Interviewer: Which surface of the target, the preprotein translocase subunit SecB, does this 64-residue minibinder cover?

Target: MDNNEIVPSKIHLNNIRWEKENTFLVSEKLEKKPTYDINIAHNMMHNLEKEVVKIRLFLDVSAVIDEKTINQGGNYEVDFFFKIEDLKDHYQINNEKPLFSGVFVCTLLGISYSTLRGMVFTLWKDTFLSSIILPVIAVPDLLKSKK

Starting binder: NEITIELTDDGKGKLTLRIEYEEDGVRIIIEIEYDDQADNVPDEDGEFPSQLSSRVIFLGVPPR

Structure prediction before any mutation:
């Protein structure tokens, strides 16, 4: 684990593929400003022989007025394809399956989520969703300390 | 504000860490899941699922 440092020159984001791009908008103007509920999930897939890792991000955005969801938002799925030189440095085999280091996974998730933020920022710029920027994800300090 | 942390073991090889807190009026929920029994069937691209997944939920994000 400690000998498996992240080497940026070995990480290659080779492709980005939209799997789902569904934006739904109400045609009527809103009388109140909404708040937004944002749900981000990930799956990670791999091919150890080809040294490929795919991060699939799921993004669901829902507008809320007076604690009631209205039909404005979007549902998105995007695949981020990484080629990782020396991928074996970042996992151990456990019960015939790879267990990837947390630092490595978080690095790829960070790249993917930051890229998604820019992608939806551009996608939303001419819509009422233009007021949304995907938030920075910060883990509370208590969870960062092992001691 | 107060941080809630819950670790759940379903007894079938799935372990879930749930963290919930509030920051600047936005409620944040982070779930990290490890599934020891994740299916080892390749997807449409010939790639195999990892045992680890996550979800982050932001509730009540104001417009900018």
């Amino acid at each position: 684990m400690d000998n498996n440092e992240i080497v940026p020159s070995k990480i290659h984001l080779n492709n980005i593929r939209w799997e789902k791009e569904n934006t739904f908008l109400v045609s009527e103007k809103l009388e109140k400003k909404p708040t937004y509920d944002i749900n981000i999930a990930h799956n990670m897939m791999h091919n150890l022989e080809k040294e490929v890792v795919k991060i699939r991000l799921f993004l669901d955005v829902s507008a809320v007025i007076d604690e009631k969801t209205i039909n404005q938002g979007g549902n998105y799925e995007v695949d981020f394809f990484f080629k990782i030189e020396d991928l074996k440095d970042h996992y151990q085999i456990n019960n015939e399956k790879p267990l990837f280091s947390g630092v490595f996974v978080c690095t790829l998730l960070g790249i993917s989520y930051s890229t998604l933020r820019g992608m939806v920022f551009t996608l939303w710029k001419d819509t009422f969703l233009s007021s949304i920027i995907l938030p920075v994800i910060a883990v509370p300090d208590l969870l960062k300390s092992k001691k | 504000n107060e941080i809630t942390i819950e670790l759940t073991d379903d007894g079938k090889g799935k372990l879930t860490l749930r963290i919930e807190y509030e920051e600047d009026g936005v409620r944040i929920i982070i779930e990290i899941e490890y599934d020891d029994q994740a299916d080892n069937v390749p997807d449409e691209d010939g790639e195999f699922p990892s045992q680890l997944s996550s979800r982050v939920i932001f509730l009540g994000v104001p417009p900018r």

Designer: It lies along the target strand running from Tyr36 to His46, pairing backbone to backbone, and reaches a charged patch around Lys54 and a hydrophobic loop around Pro135. All structures and outcomes here are computed, not measured.

Interviewer: With S54D, would the binder hold the target more firmly?

Designer: No, far less firmly, by prediction. Binder Ser54 hydrogen-bonds to target His42 through backbone and side chain, while the aspartate variant cannot be placed reliably. A charge probably fits poorly within this strand pairing.

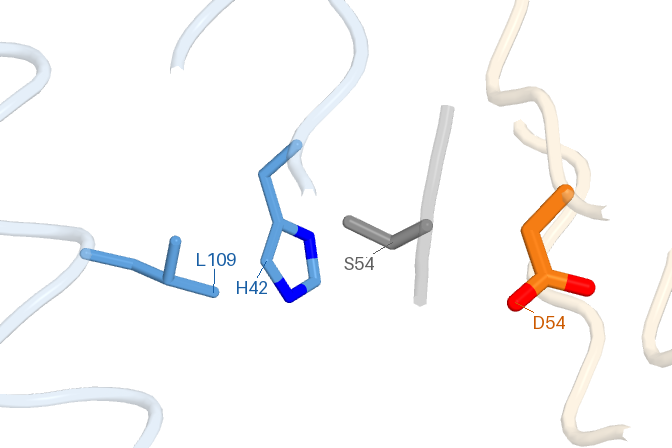
S54D is laid onto the earlier pose near target His42 and Leu109, with the old side chain gray, the new one orange and target residues blue. Each close-up shows one of several predicted models, with close polar atoms joined by dashes; the description keeps to bonds found in a majority of the models.

Interviewer: Say F58K goes in instead. Gain, loss, or no real change?

Designer: A large predicted loss. Binder Phe58 nestles against target Ile38, Ile40, Pro135 and Ile137, and with lysine no dependable binding arrangement emerges. Burying a charge among those hydrophobic groups is likely costly.

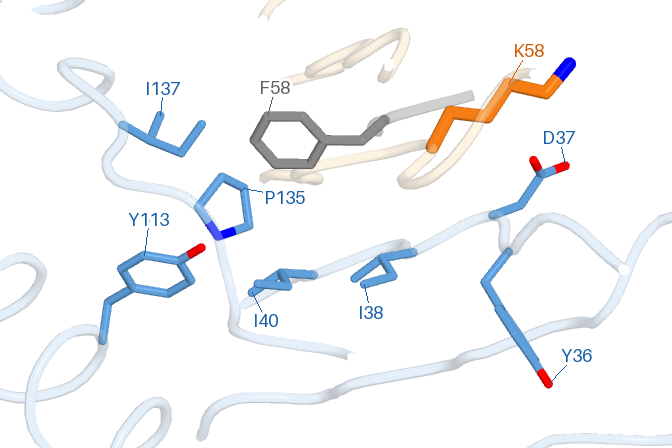
F58K is shown among target Ile38, Ile40, Pro135 and Ile137.

Interviewer: Does binding get worse or better with Q37Y?

Designer: Most likely neither, the prediction says. Glutamine and tyrosine alike only graze target Lys97 from this binder loop. The starting sequence remains the working design.

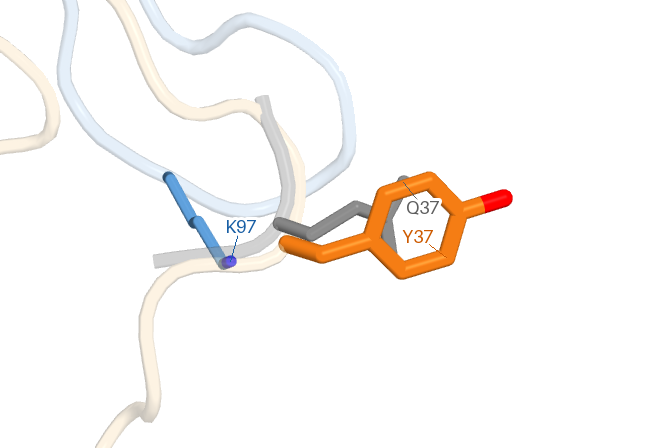
Q37Y is shown beside target Lys97.

Interviewer: Describe the change in predicted affinity from E47L.

Designer: It rises. Binder Glu47, in a loop, rests on target His46 and Lys54. Leucine keeps those contacts and adds target Met45, Asn47 and Val52. Better hydrophobic packing plausibly outweighs the hydrogen bonds lost at binder Gly46 and Arg55. Leu47 enters the working design.

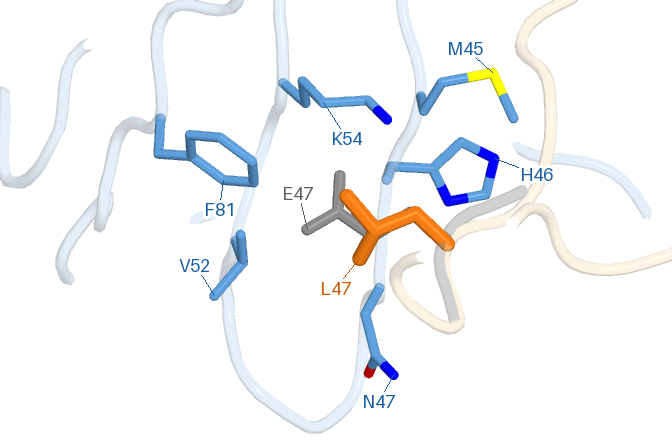
E47L is shown with target Met45, His46, Asn47, Val52 and Lys54.

Interviewer: Tell me plainly whether I57Y/G60P/P62S helps or harms.

Designer: It harms predicted binding. Binder Gly60 and Val61 pair with the backbone of target Tyr36, and both pairings vanish. Proline has no amide hydrogen to donate, making it the likely cause, though it is not tested alone. Binder position 57 still touches target Asn39, and position 62 has little contact to lose.

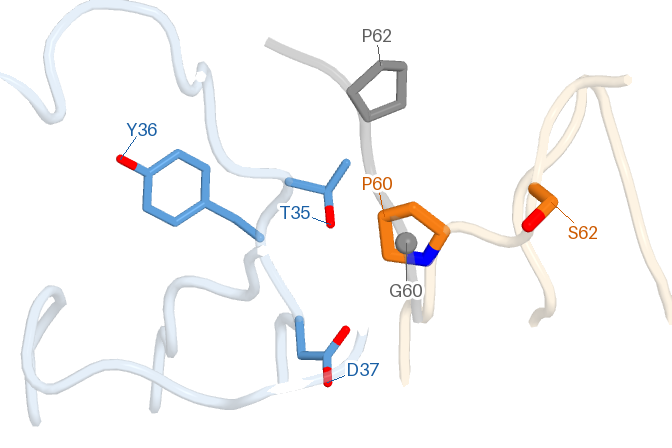
G60P and P62S are shown along target Thr35, Tyr36 and Asp37.

Interviewer: Would F48M give a firmer hold?

Designer: No, the modelled hold is about as firm as before. Like binder Phe48, methionine leans on target His46 and pairs with its backbone, so the ring seems dispensable.

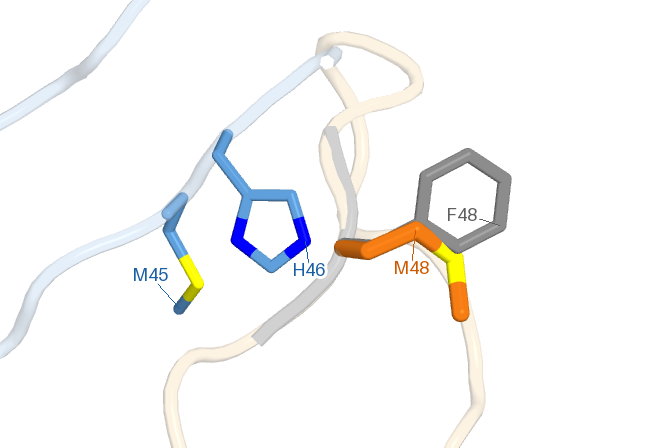
F48M is shown beside target Met45 and His46.

Interviewer: Suppose the substitution is F58Y. Gain, loss, or no real change?

Designer: A predicted loss. The binder's ring still meets target Ile38, Ile40 and Pro135 but loses Ile137. As with lysine, polarity seems unwelcome here, even a single hydroxyl.

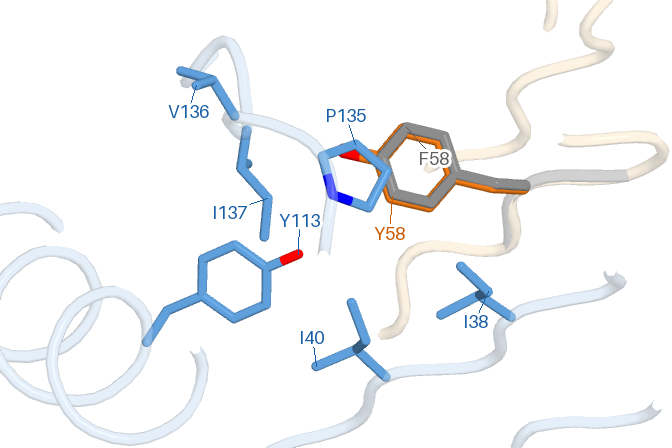
F58Y is shown among target Ile38, Ile40, Pro135 and Ile137.

Interviewer: Is binding worse or better with I19Y/L47F/F48Y?

Designer: Worse, according to the prediction. Binder Phe47 gains target Val53 and Phe81 but gives up Asn47, and the salt bridge from binder Glu44 to target Arg56 breaks. Binder position 19 trades target Leu143 for Pro140, while Tyr48 keeps only its backbone pairing with target His46. The extra bulk may distort the binder loop, but no single substitution can be blamed.

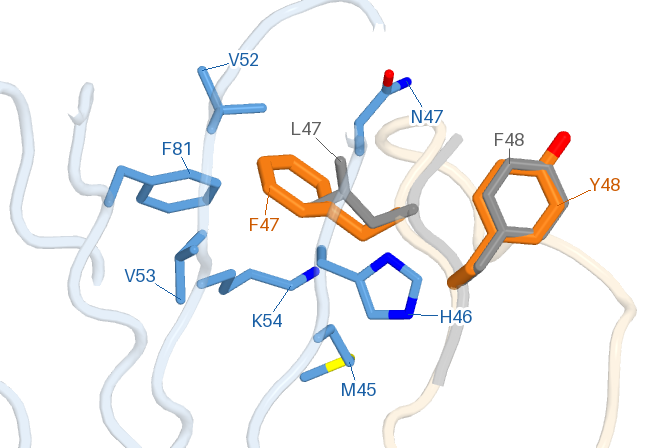
L47F and F48Y are shown with target His46, Asn47, Val53 and Phe81.

Interviewer: What happens to predicted affinity with S50Y/G60H/P63Q?

Designer: It holds steady. Binder Tyr50 reaches beyond target Met44 to Leu99 and Phe100, binder His60 preserves glycine's backbone bonds, and binder Gln63 adds target Pro34 and Ser131. Contacts lost at binder Phe48 and Gln51 may offset these additions. The working design still carries only E47L.

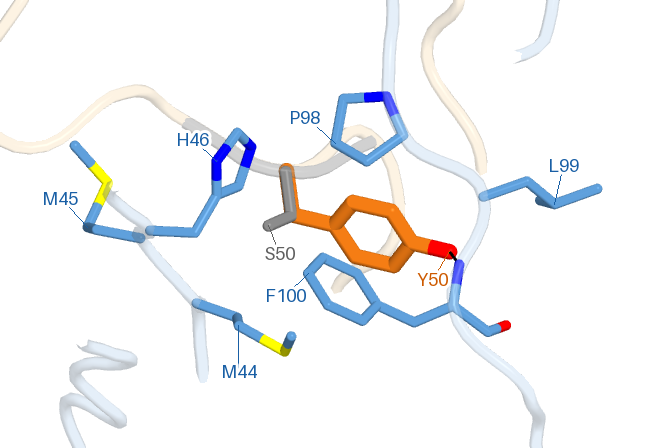
S50Y is shown with target Met44, His46, Leu99 and Phe100.

Interviewer: Does D36Y/A38M/V61Y help or harm?

Designer: It helps predicted binding, and all three join the working design. Binder Val61 lies against target Tyr36 and Ile38. Tyrosine keeps the strand pairing, covers target Ile38 and Pro135, and hydrogen-bonds to the backbone of Ile133. Binder Tyr36 makes no lasting contact, and Met38 retains alanine's backbone bond to target Lys97. That suggests binder Tyr61 drives the gain, without proving it.

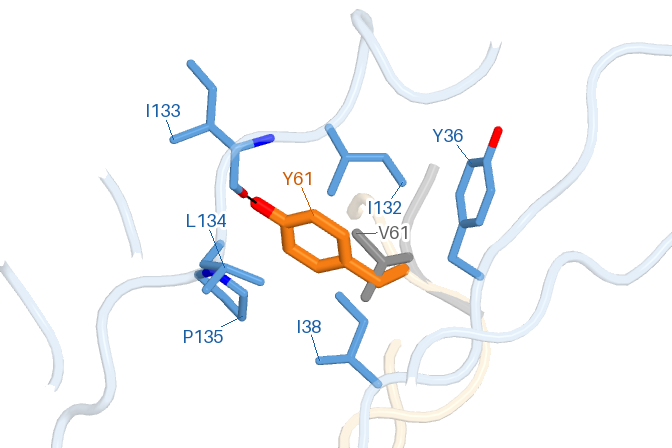
V61Y is shown with target Tyr36, Ile38, Ile133 and Pro135.

Interviewer: Would adding just F48Y make the binder hold more firmly?

Designer: No, it is expected to hold about as firmly. Tyrosine keeps all of binder Phe48's contacts with target His46, and the hydroxyl adds none. This hints that the earlier I19Y/L47F/F48Y loss involves the other substitutions.

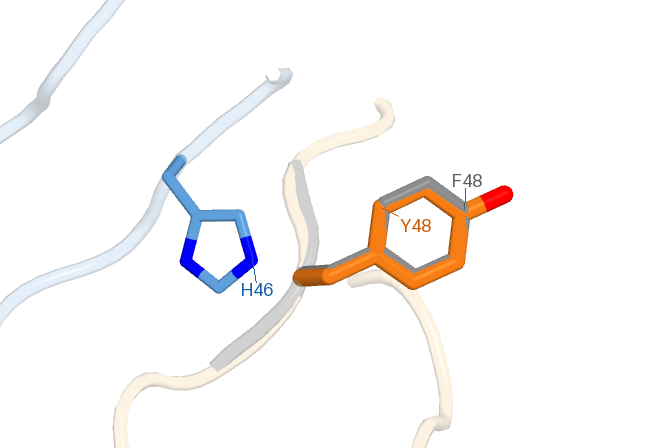
F48Y is shown beside target His46.

Interviewer: Say the binder carries Y21W. Gain, loss, or neither?

Designer: No real change is predicted. In the working design, Tyr21 only brushes target Ala138 and Pro140, and tryptophan finds no consistent contact, so little seems at stake.

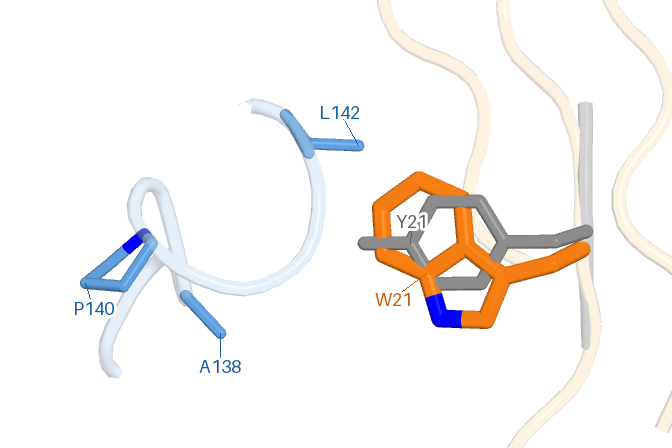
Y21W is shown near target Ala138, Pro140 and Leu142.

Interviewer: Does L47I make binding worse or better?

Designer: Far worse, the prediction says. Unlike binder Leu47, isoleucine misses target Asn47 and Val52, touching Phe81 instead, and binder Pro49 comes away from target Met45. The two side chains are similarly hydrophobic, so shape probably matters: isoleucine branches closer to the backbone. Leucine stays.

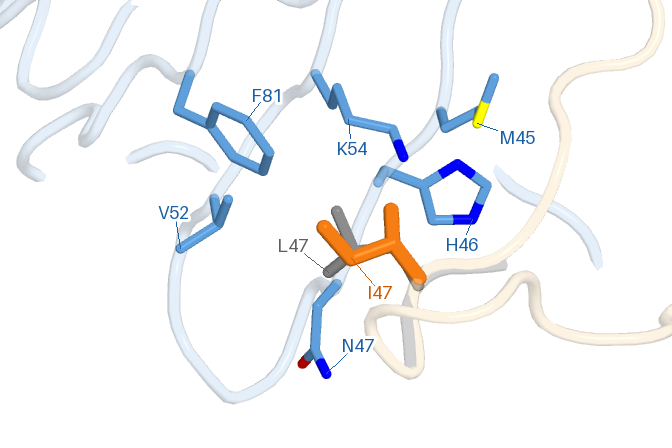
L47I is shown with target Met45, Asn47, Val52 and Phe81.

Interviewer: Describe how predicted affinity responds to L52M/S54D/R55I.

Designer: It falls sharply, and the binder sits differently on the target. Binder Ser54's bonds to target His42 disappear, as does binder Arg55's bond to target Asn39. Now binder Met52 meets target Val105, and binder Ile55 meets target Leu143. Since S54D is disruptive alone, it is the leading suspect.

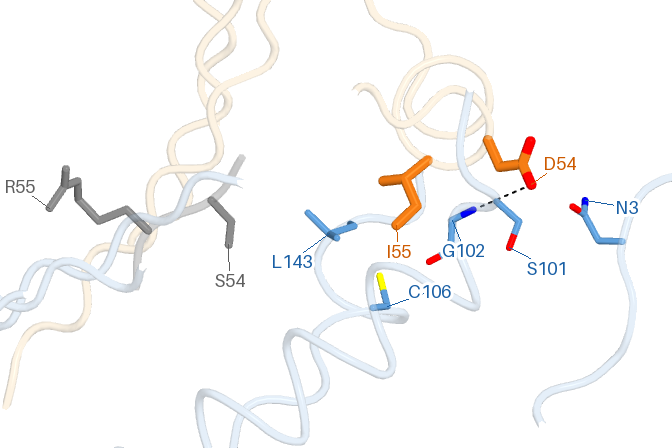
S54D and R55I are shown with the old binder laid onto the new pose, near target Gly102 and Leu143.

Interviewer: Plainly, does Y21G/S50D/I57K help or harm?

Designer: Neither, really, as modelled. Binder Gly21 gives up only glancing contacts. Binder Asp50 keeps the backbone pairing with target Met44, exchanging serine's side-chain hydrogen bonds for contact with target Phe100. Binder Lys57 rests on target Asn39 as isoleucine does, although binder Arg55 lets go of that residue. The working design is unchanged.

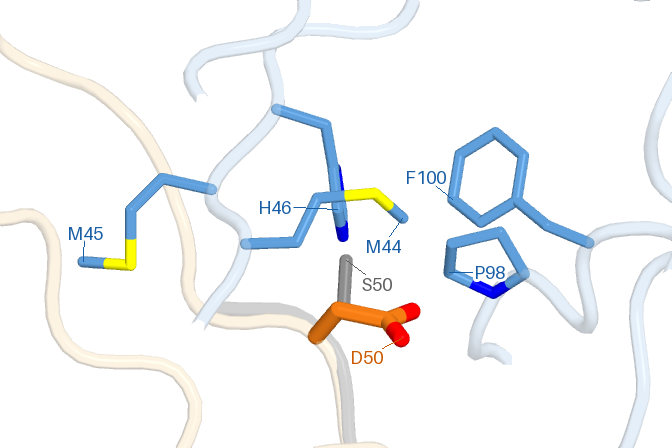
S50D is shown with target Met44, His46 and Phe100.

Interviewer: With R55V/I57Y/Y61F, would the hold be firmer?

Designer: No, it is predicted to be far weaker. Binder position 55 keeps target Ala41 but loses Asn39, which binder Tyr57 still touches. Binder Phe61 packs like tyrosine but lacks the hydroxyl for bonding to target Ile133, and binder Val56 slips off target Ile137. Any of these losses may contribute, though the previous trial tolerates losing the Arg55 bond.

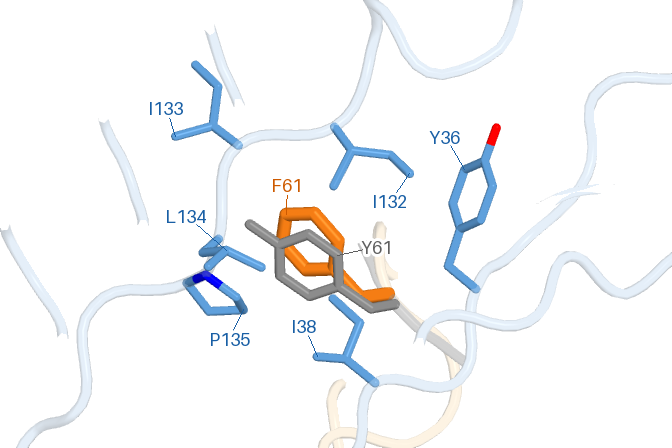
Y61F is shown with target Tyr36, Ile38, Ile133 and Pro135.

Interviewer: Which design comes out best overall?

Designer: The one carrying D36Y/A38M/E47L/V61Y. It is predicted to bind far better than the start, with a confidently modelled interface.

Final binder: NEITIELTDDGKGKLTLRIEYEEDGVRIIIEIEYDYQMDNVPDEDGLFPSQLSSRVIFLGYPPR

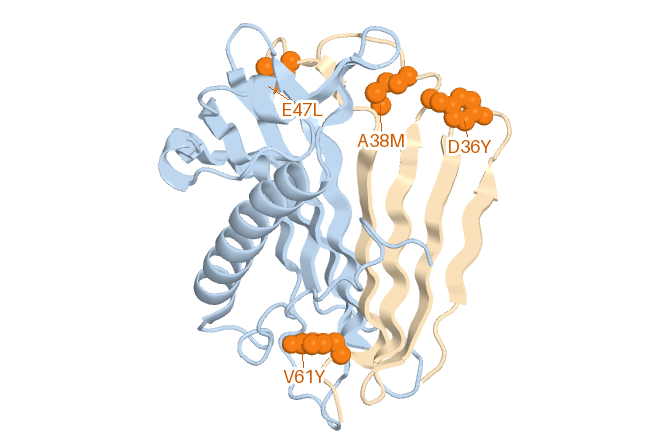
The whole final complex is shown with the target pale blue, the binder pale orange and the side chains of D36Y/A38M/E47L/V61Y as orange spheres.

Interviewer: What does this target want from a binder?

Designer: The predictions favor intact backbone pairing along target Tyr36 to His46, supported by a few well-fitted side chains. On the binder, that means a small hydrogen-bonding serine at 54, a nonpolar phenylalanine at 58, and leucine's particular shape at 47. Tyrosine at 61 probably helps by offering the target loop both a ring and a hydroxyl. Binder Asp43, Glu44 and Asp45 form salt bridges with the patch of target Arg17, Lys54 and Arg56, though no trial substitutes them.

Binder positions 21, 37, 48 and 50 appear tolerant. The predictions disfavor aspartate at 54, charge or a hydroxyl at 58, isoleucine at 47 and, less certainly, phenylalanine at 47 or proline within the pairing strand at 60.